# Reading a nanobody interface on DinB

The starting design is a nanobody set against the bacterial damage-inducible protein DinB, which it meets mainly through its CDR2 and CDR3 loops.

DinB target: MTTIENQIIETWFINHRTNLMLINSLTEEALNYTTSKRGGGTIGHQLAHIYNVRYWKLEKYDKSLIADLTTITAKDIKTISMLSDCHKVSAELIGKILGDGIKKNGEIKGFKRGVVPLLGYFISHEGHHRGNILLTLKNCGFKIPDELKYGIWEWNKI

Starting nanobody: QVQLQESGGGLVQAGGSLRLSCAASGSNFSIYTVGWYRQAPGKQRELVAHSRISGRTEYADSVKGRFTISRDNAKNTVYLQMNSLKPEDTAVYYCNANRLRTGGRTLDYWGQGTQVTVSS

Predicted starting complex, target first:
């Protein structure tokens, strides 16, 4: 692969690792934190949703990649480890389809605009939820470690 | 269930080369991280090389530049090309396939191993 093609793939995995930094900083209690009076939109729900969007894109691309996986519903959210595992496996599968698309001149089944816009879509979507999660943590009195607060921006080191 | 069978081991002089193969049956190999581990007598099993689902590869520092992992998903086969072999590479080499799943259970499959012996 060319330098630019490697950068596309590495950009995806850097983004994924910022999510793992966030996930690994949480307590199990923090999964239930929310700013909603109705109780929806918890940190756990948002982390599951990040994974579910990846799952749905993979499903449109090739169902065989996710045949032994499921989406995560609100009642399924039990542990940090569970969310970490689904993020890890989906990240590898998204990396695979981006790589397949690079070999096919940027074409990806199920996403008309191709590899680079799909990468941008995931980064934008997951960054949106990461920001909302960090705000929710702050509003619920969770002390965000400096390693997380500043470290997620150090893309030359992640 | 995935079943793994290694081949290609043997005796070789230092500086020589071997190519290990690992054939999988029972499932689609393309959805697994696959790789090679080795275990020398009296030592713990150690990672040699991985080929991740994404196609990304990782190597132990002791083999970088000498060993190359490759996979052929259509043939459900992973290879380890071992060049510039040293006596320290003497071990039983094991093929591994693993996959994280939702719900926390890791699928983890091992071959029975193939002996590599490097003489000085």
């Amino acid at each position: 692969m060319t330098t630019i093609e490697n950068q596309i793939i590495e950009t995806w995995f850097i983004n994924h690792r910022t999510n793992l930094m966030l996930i690994n900083s949480l307590t199990e209690e923090a999964l239930n934190y929310t700013t909603s009076k109705r109780g929806g939109g918890t940190i756990g729900h948002q982390l599951a949703h990040i994974y579910n969007v990846r799952y749905w894109k993979l499903e449109k691309y090739d169902k065989s990649l996710i045949a032994d996986l499921t989406t995560i519903t609100a009642k399924d959210i039990k542990t940090i480890s569970m969310l970490s595992d689904c993020h890890k496996v989906s990240a590898e599968l998204i990396g695979k389809i981006l790589g397949d698309g690079i070999k096919k001149n940027g074409e990806i089944k199920g996403f008309k605009r191709g590899v680079v816009p799909l990468l941008g879509y995931f980064i934008s979507h997951e960054g949106h939820h990461r920001g909302n999660i960090l705000l929710t943590l702050k509003n619920c009195g969770f002390k965000i470690p400096d390693e997380l607060k500043y470290g997620i921006w150090e893309w030359n080191k992640i | 269930q995935v079943q793994l069978q290694e081949s290609g081991g043997g005796l070789v002089q230092a500086g020589g080369s071997l190519r290990l193969s690992c054939a999988a049956s029972g499932s689609n190999f393309s959805i697994y991280t696959v790789g090679w581990y080795r275990q020398a007598p009296g030592k713990q099993r150690e990672l040699v090389a991985h080929s991740r689902i994404s196609g990304r590869t990782e190597y132990a520092d002791s083999v970088k530049g000498r060993f190359t992992i490759s996979r052929d998903n259509a043939k459900n086969t992973v290879y380890l090309q071992m060049n510039s072999l040293k006596p320290e590479d003497t071990a039983v080499y094991y093929c591994n396939a693993n996959r994280l799943r939702t719900g926390g259970r890791t699928l983890d499959y091992w071959g029975q191993g193939t002996q590599v012996t490097v003489s000085s």

Residues are numbered sequentially along each chain, not by an antibody scheme. Every structure here is computed, as is every judgment that a mutation strengthens, weakens or preserves binding.

In CDR2, I53 lies against the target's helical E92, L93 and K96, while S54 hydrogen-bonds to E92 and R56 forms a salt bridge with it. In CDR3, R99 pairs with the target's D68, L100 rests on D85, K88 and V89, and T102 sits among Y51, L69, I72 and C86. Each new design is compared with its parent, the best so far.

## G104R

What happens when a CDR3 glycine becomes arginine? G104R scores above the parent and is carried forward. The glycine had no steady contact, and the arginine only grazes the target's D68, while the binder's R101 gains packing on L69. The benefit may be indirect, through the shape of the loop.

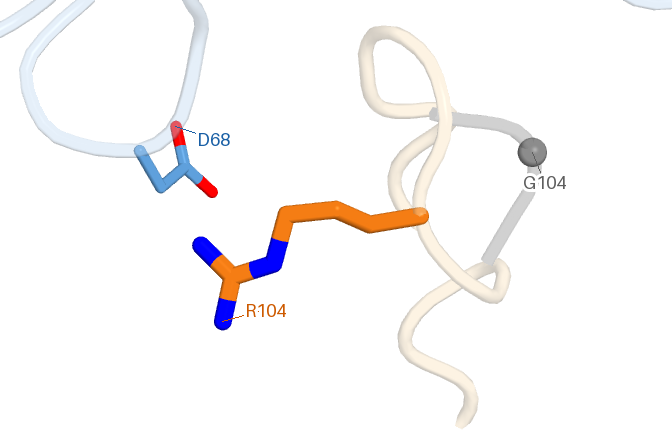
G104R beside the target's D68, with the old binder laid onto the new pose; in close-ups, old side chains are gray, new ones orange and target residues blue. In every panel, a dashed line is a polar contact in that particular model; the text goes by what most predictions agree on, which may be fewer bonds.

## S30M, I53Q, S54A

How do S30M in CDR1 and I53Q and S54A in CDR2 fare together? They score far below the parent, with no reliable pose. S30 barely reached the target's K96, but alanine gives up the hydroxyl S54 offered to E92, and glutamine puts a polar group where I53 met L93. Either could matter.

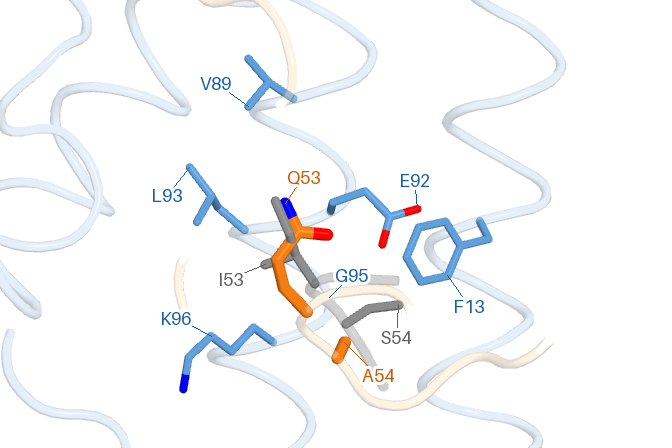
S54A and I53Q laid onto the parent's pose, near the target's F13, E92, L93 and K96.

## S30F, S54D, G103N

What about S30F and S54D, joined by G103N in CDR3? This design falls far below the parent, and its placement is uncertain. Positions 30 and 103 had little or no contact. In the parent's pose, aspartate at 54 would face the target's acidic E92, but its effect cannot be separated from the others.

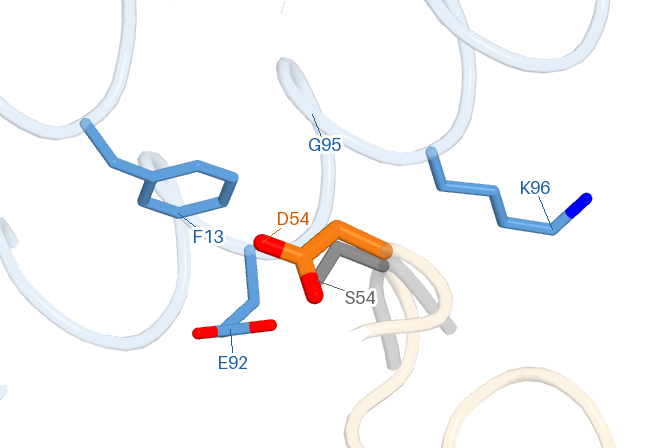
S54D laid onto the parent's pose, with the target's F13, E92, G95 and K96.

## I53W, S54E, T102H

Suppose three interface residues grow, through I53W, S54E and T102H? The result scores far below the parent, without a trustworthy pose. T102 was hydrogen-bonded to the target's Y51 and the backbone of T70, and histidine may not reproduce that geometry. Tryptophan could also crowd the helix, and glutamate could repel E92.

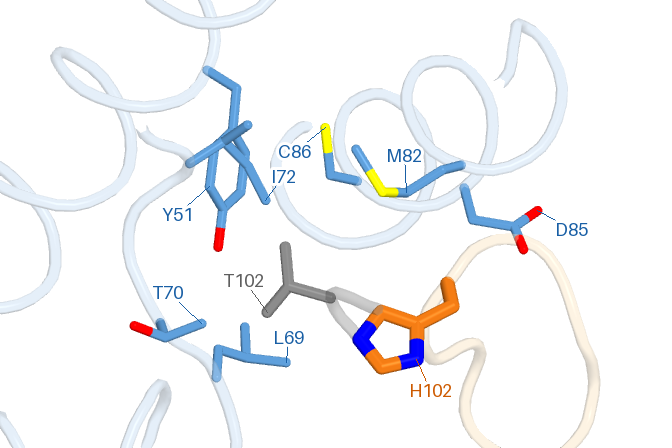
T102H laid onto the parent's pose, among the target's Y51, T70, I72 and C86.

## L107Y

What does a tyrosine do at the edge of the CDR3 interface? L107Y scores far below the parent. The ring packs on the target's D68, which leucine only brushed, but L100 loses K88, R101 loses L69 and T102 loses its packing on Y51. One new contact seems to unseat the rest of the loop.

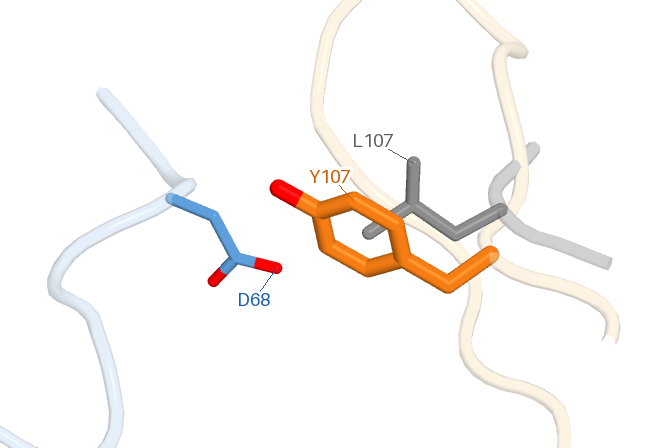
L107Y beside the target's D68.

## S54G, R99L, R104K

Where do S54G, R99L and R104K lead? They land far below the parent, and no convincing pose emerges. Lysine keeps the charge at 104, but leucine cannot make R99's salt bridge to the target's D68, and glycine removes S54's side chain. Lost polar anchors are a plausible cause.

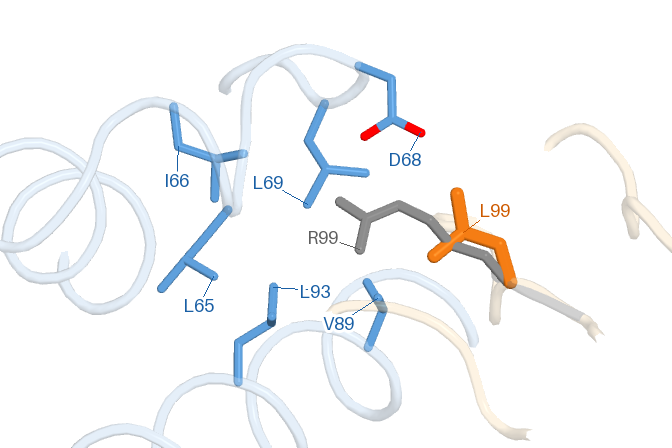
R99L laid onto the parent's pose, near the target's L65, D68 and L69.

## I53F, R99S, L100R

And I53F with R99S and L100R? This combination scores far below the parent and cannot be placed with confidence. The bridge to the target's D68 is again given up, while arginine replaces a leucine that packed on V89 and positively charged K88. Phenylalanine also adds bulk against the helix, so the cause is unresolved.

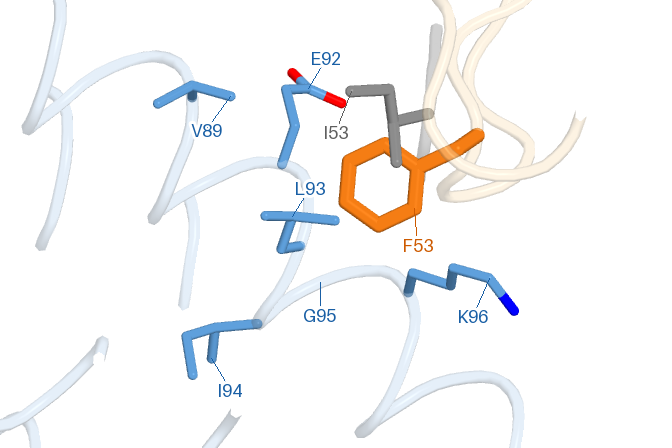
I53F laid onto the parent's pose, against the target's E92, L93 and K96.

## S54D, T102M, G103F

What if S54D comes with T102M and G103F? The design scores above the parent and takes its place. The pose shifts: D54 lies against the target's I9 and G95, giving up serine's bonds to E92. M102 trades threonine's hydrogen bonds for packing on L69 and T70, and F103 reaches M82, where glycine touched nothing steadily.

New hydrophobic contact may support the shift, though no mutation is isolated. S54D also appeared in a much lower-scoring design, so its company evidently matters.

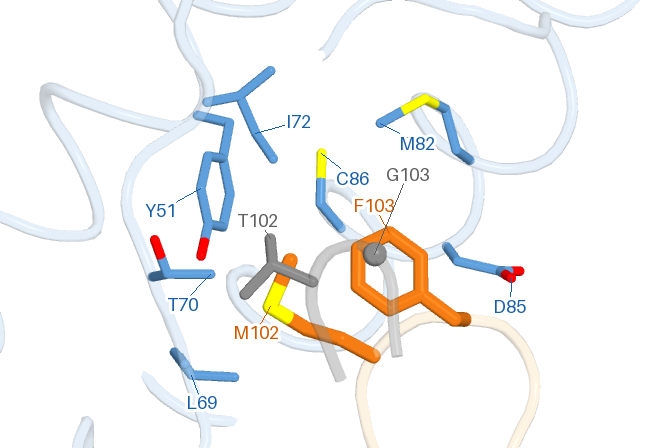
T102M and G103F, with the target's L69, T70, I72 and M82.

## D54E, G55A, R104F

How does the new parent respond to D54E, G55A and R104F? The variant scores far below it. E54 adds contact with the target's F13, A55 only skims M1 and K103, and I53 loses L93. R104 had come to form a salt bridge with D85; phenylalanine keeps only the packing and backbone hydrogen bond there. Added bulk may disturb the fit of either loop.

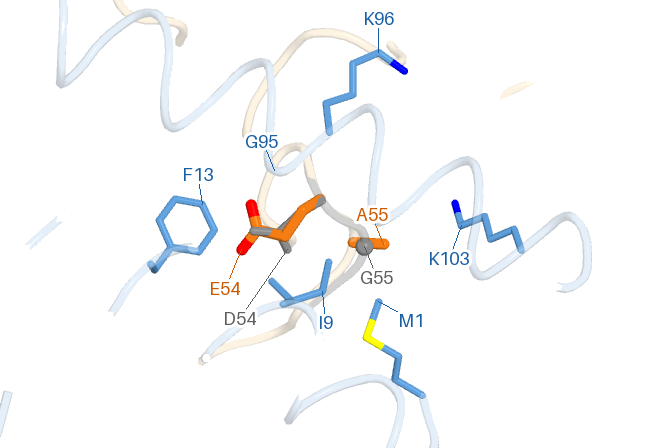
D54E and G55A near the target's M1, I9, F13 and G95.

## R52A, M102S, R104G

What follows from shortening three side chains with R52A, M102S and R104G? The score drops far below the parent's, and the pose is unreliable. R52 had no steady contact, but M102 packed on the target's L69 and T70, and R104 paired with D85. Serine may be too small for methionine's place, though all three changes are confounded.

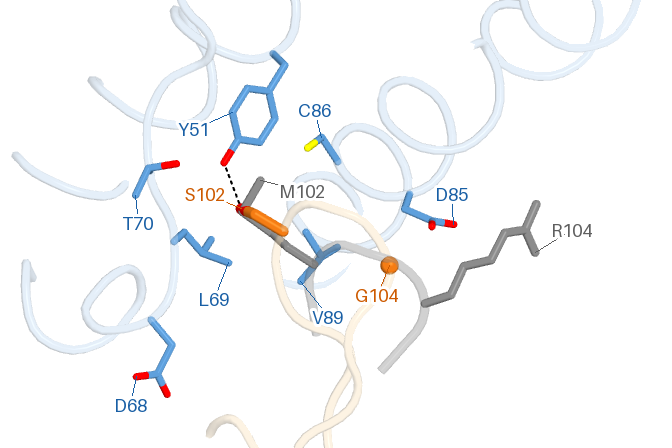
M102S and R104G, with the target's L69, T70 and D85.

## D54T

What does D54T do alone? It scores far below the parent. Threonine keeps the target's I9 and G95 and adds F13, while the binder's R56 loses F13. That small exchange hardly explains so large a drop, but in this pose aspartate is clearly preferred.

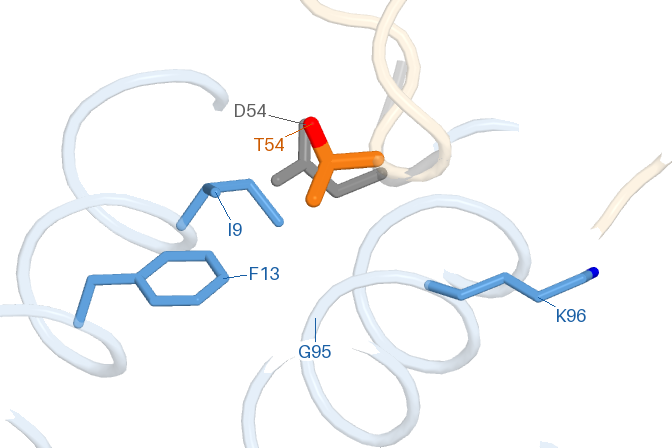
D54T beside the target's I9, F13 and G95.

## R52K, I53S, D54E

How about R52K, I53S and D54E, all in CDR2? Together they score below the parent. Position 52 still has no steady contact, and E54 again adds the target's F13. S53 keeps only K96, losing E92 and L93. The binder's I31 picks up L93 and L100 picks up E92, apparently without making up the difference.

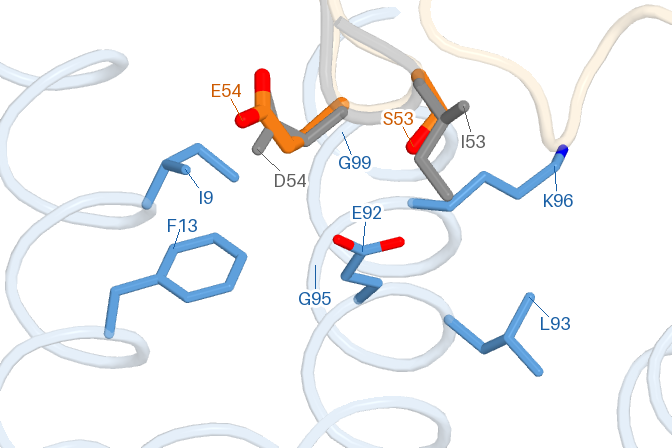
D54E and I53S, with the target's F13, E92, L93 and K96.

## S30G, I53L, D54Y

What comes of S30G, I53L and D54Y? This design scores far below the parent. Position 30 still just brushes the target's K96, and L53 loses L93. Y54 adds F13, while the binder's R56 loses both I9 and F13, suggesting that the ring displaces its neighbor.

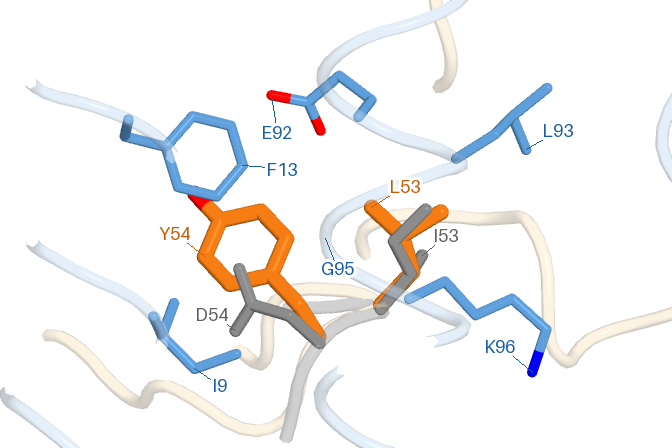
D54Y and I53L near the target's I9, F13, E92 and L93.

## T33V, R56L, R104G

Where does T33V in CDR1, with R56L and R104G, leave the design? It scores above the parent and is kept. Neither residue at 33 makes steady contact. L56 gives up arginine's packing on the target's F13 and salt bridge to E10, keeps I9, and adds M1 and N6. G104 retains the backbone hydrogen bond to D85, shedding both the salt bridge and a positive charge near K88, and L100 gains V89.

Leucine plausibly suits the partly hydrophobic patch, but the three mutations share the credit.

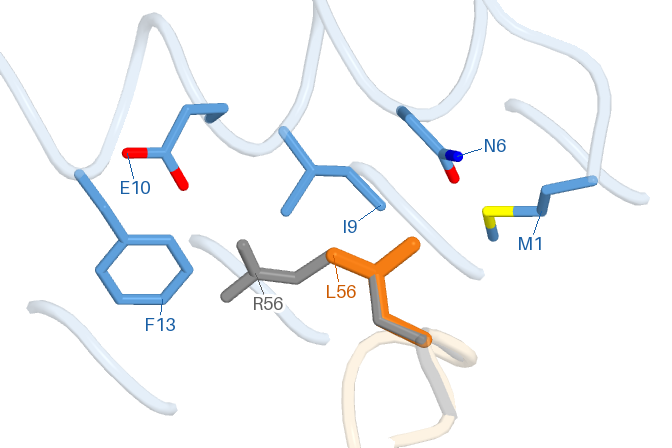
R56L among the target's M1, N6, I9, E10 and F13.

## F103L

What if leucine stands in for the ring at 103? F103L scores below the parent. Phenylalanine packed on the target's I72 and M82, whereas leucine barely reaches D85. The binder's M102 also exchanges Y51 and I72 for C86 and V89. The ring probably both fills this spot and positions its neighbor.

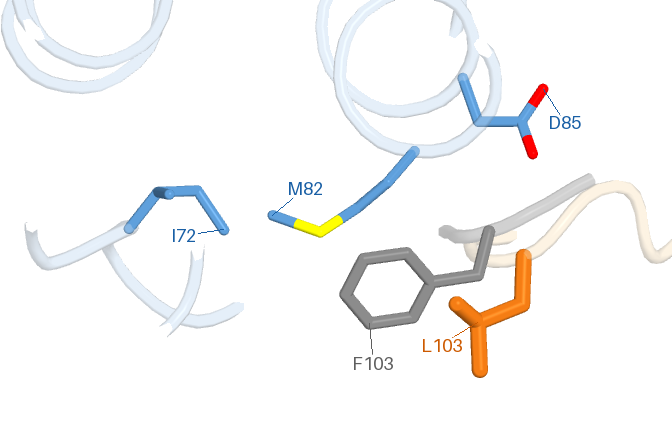
F103L with the target's I72, M82 and D85.

## What DinB asks of a binder

The best design carries T33V, S54D, R56L, T102M and G103F, with position 104 back at glycine. It scores far above the start, and its predicted interface is confident.

Final nanobody: QVQLQESGGGLVQAGGSLRLSCAASGSNFSIYVVGWYRQAPGKQRELVAHSRIDGLTEYADSVKGRFTISRDNAKNTVYLQMNSLKPEDTAVYYCNANRLRMFGRTLDYWGQGTQVTVSS

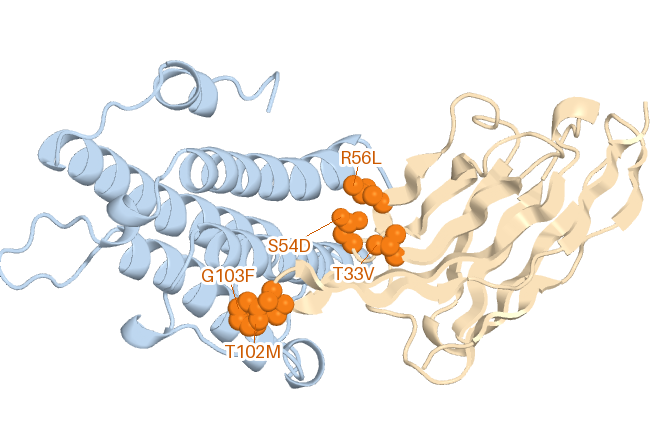
The final complex, with the target pale blue, the binder pale orange and side chains that differ from the start as orange spheres.

In CDR3, the predictions favor hydrophobic packing: methionine at 102 against the target's Y51, L69, T70 and I72, phenylalanine at 103 against I72 and M82, and leucine at 100 against K88, V89 and E92. Arginines at 99 and 101 pair with the target's D68, while 104 holds D85 through its backbone and needs no side chain in this design.

In CDR2, they favor isoleucine at 53 against the target's E92 and K96, aspartate at 54 by I9 and G95, and leucine at 56 by M1, N6 and I9. I31 of CDR1 also packs on K96.

Single mutations argue against threonine at 54, leucine at 103 and tyrosine at 107. Less directly, combined mutations argue against replacing I53 or R99, or enlarging D54. An extra contact is not enough in these predictions, especially when neighboring residues lose theirs.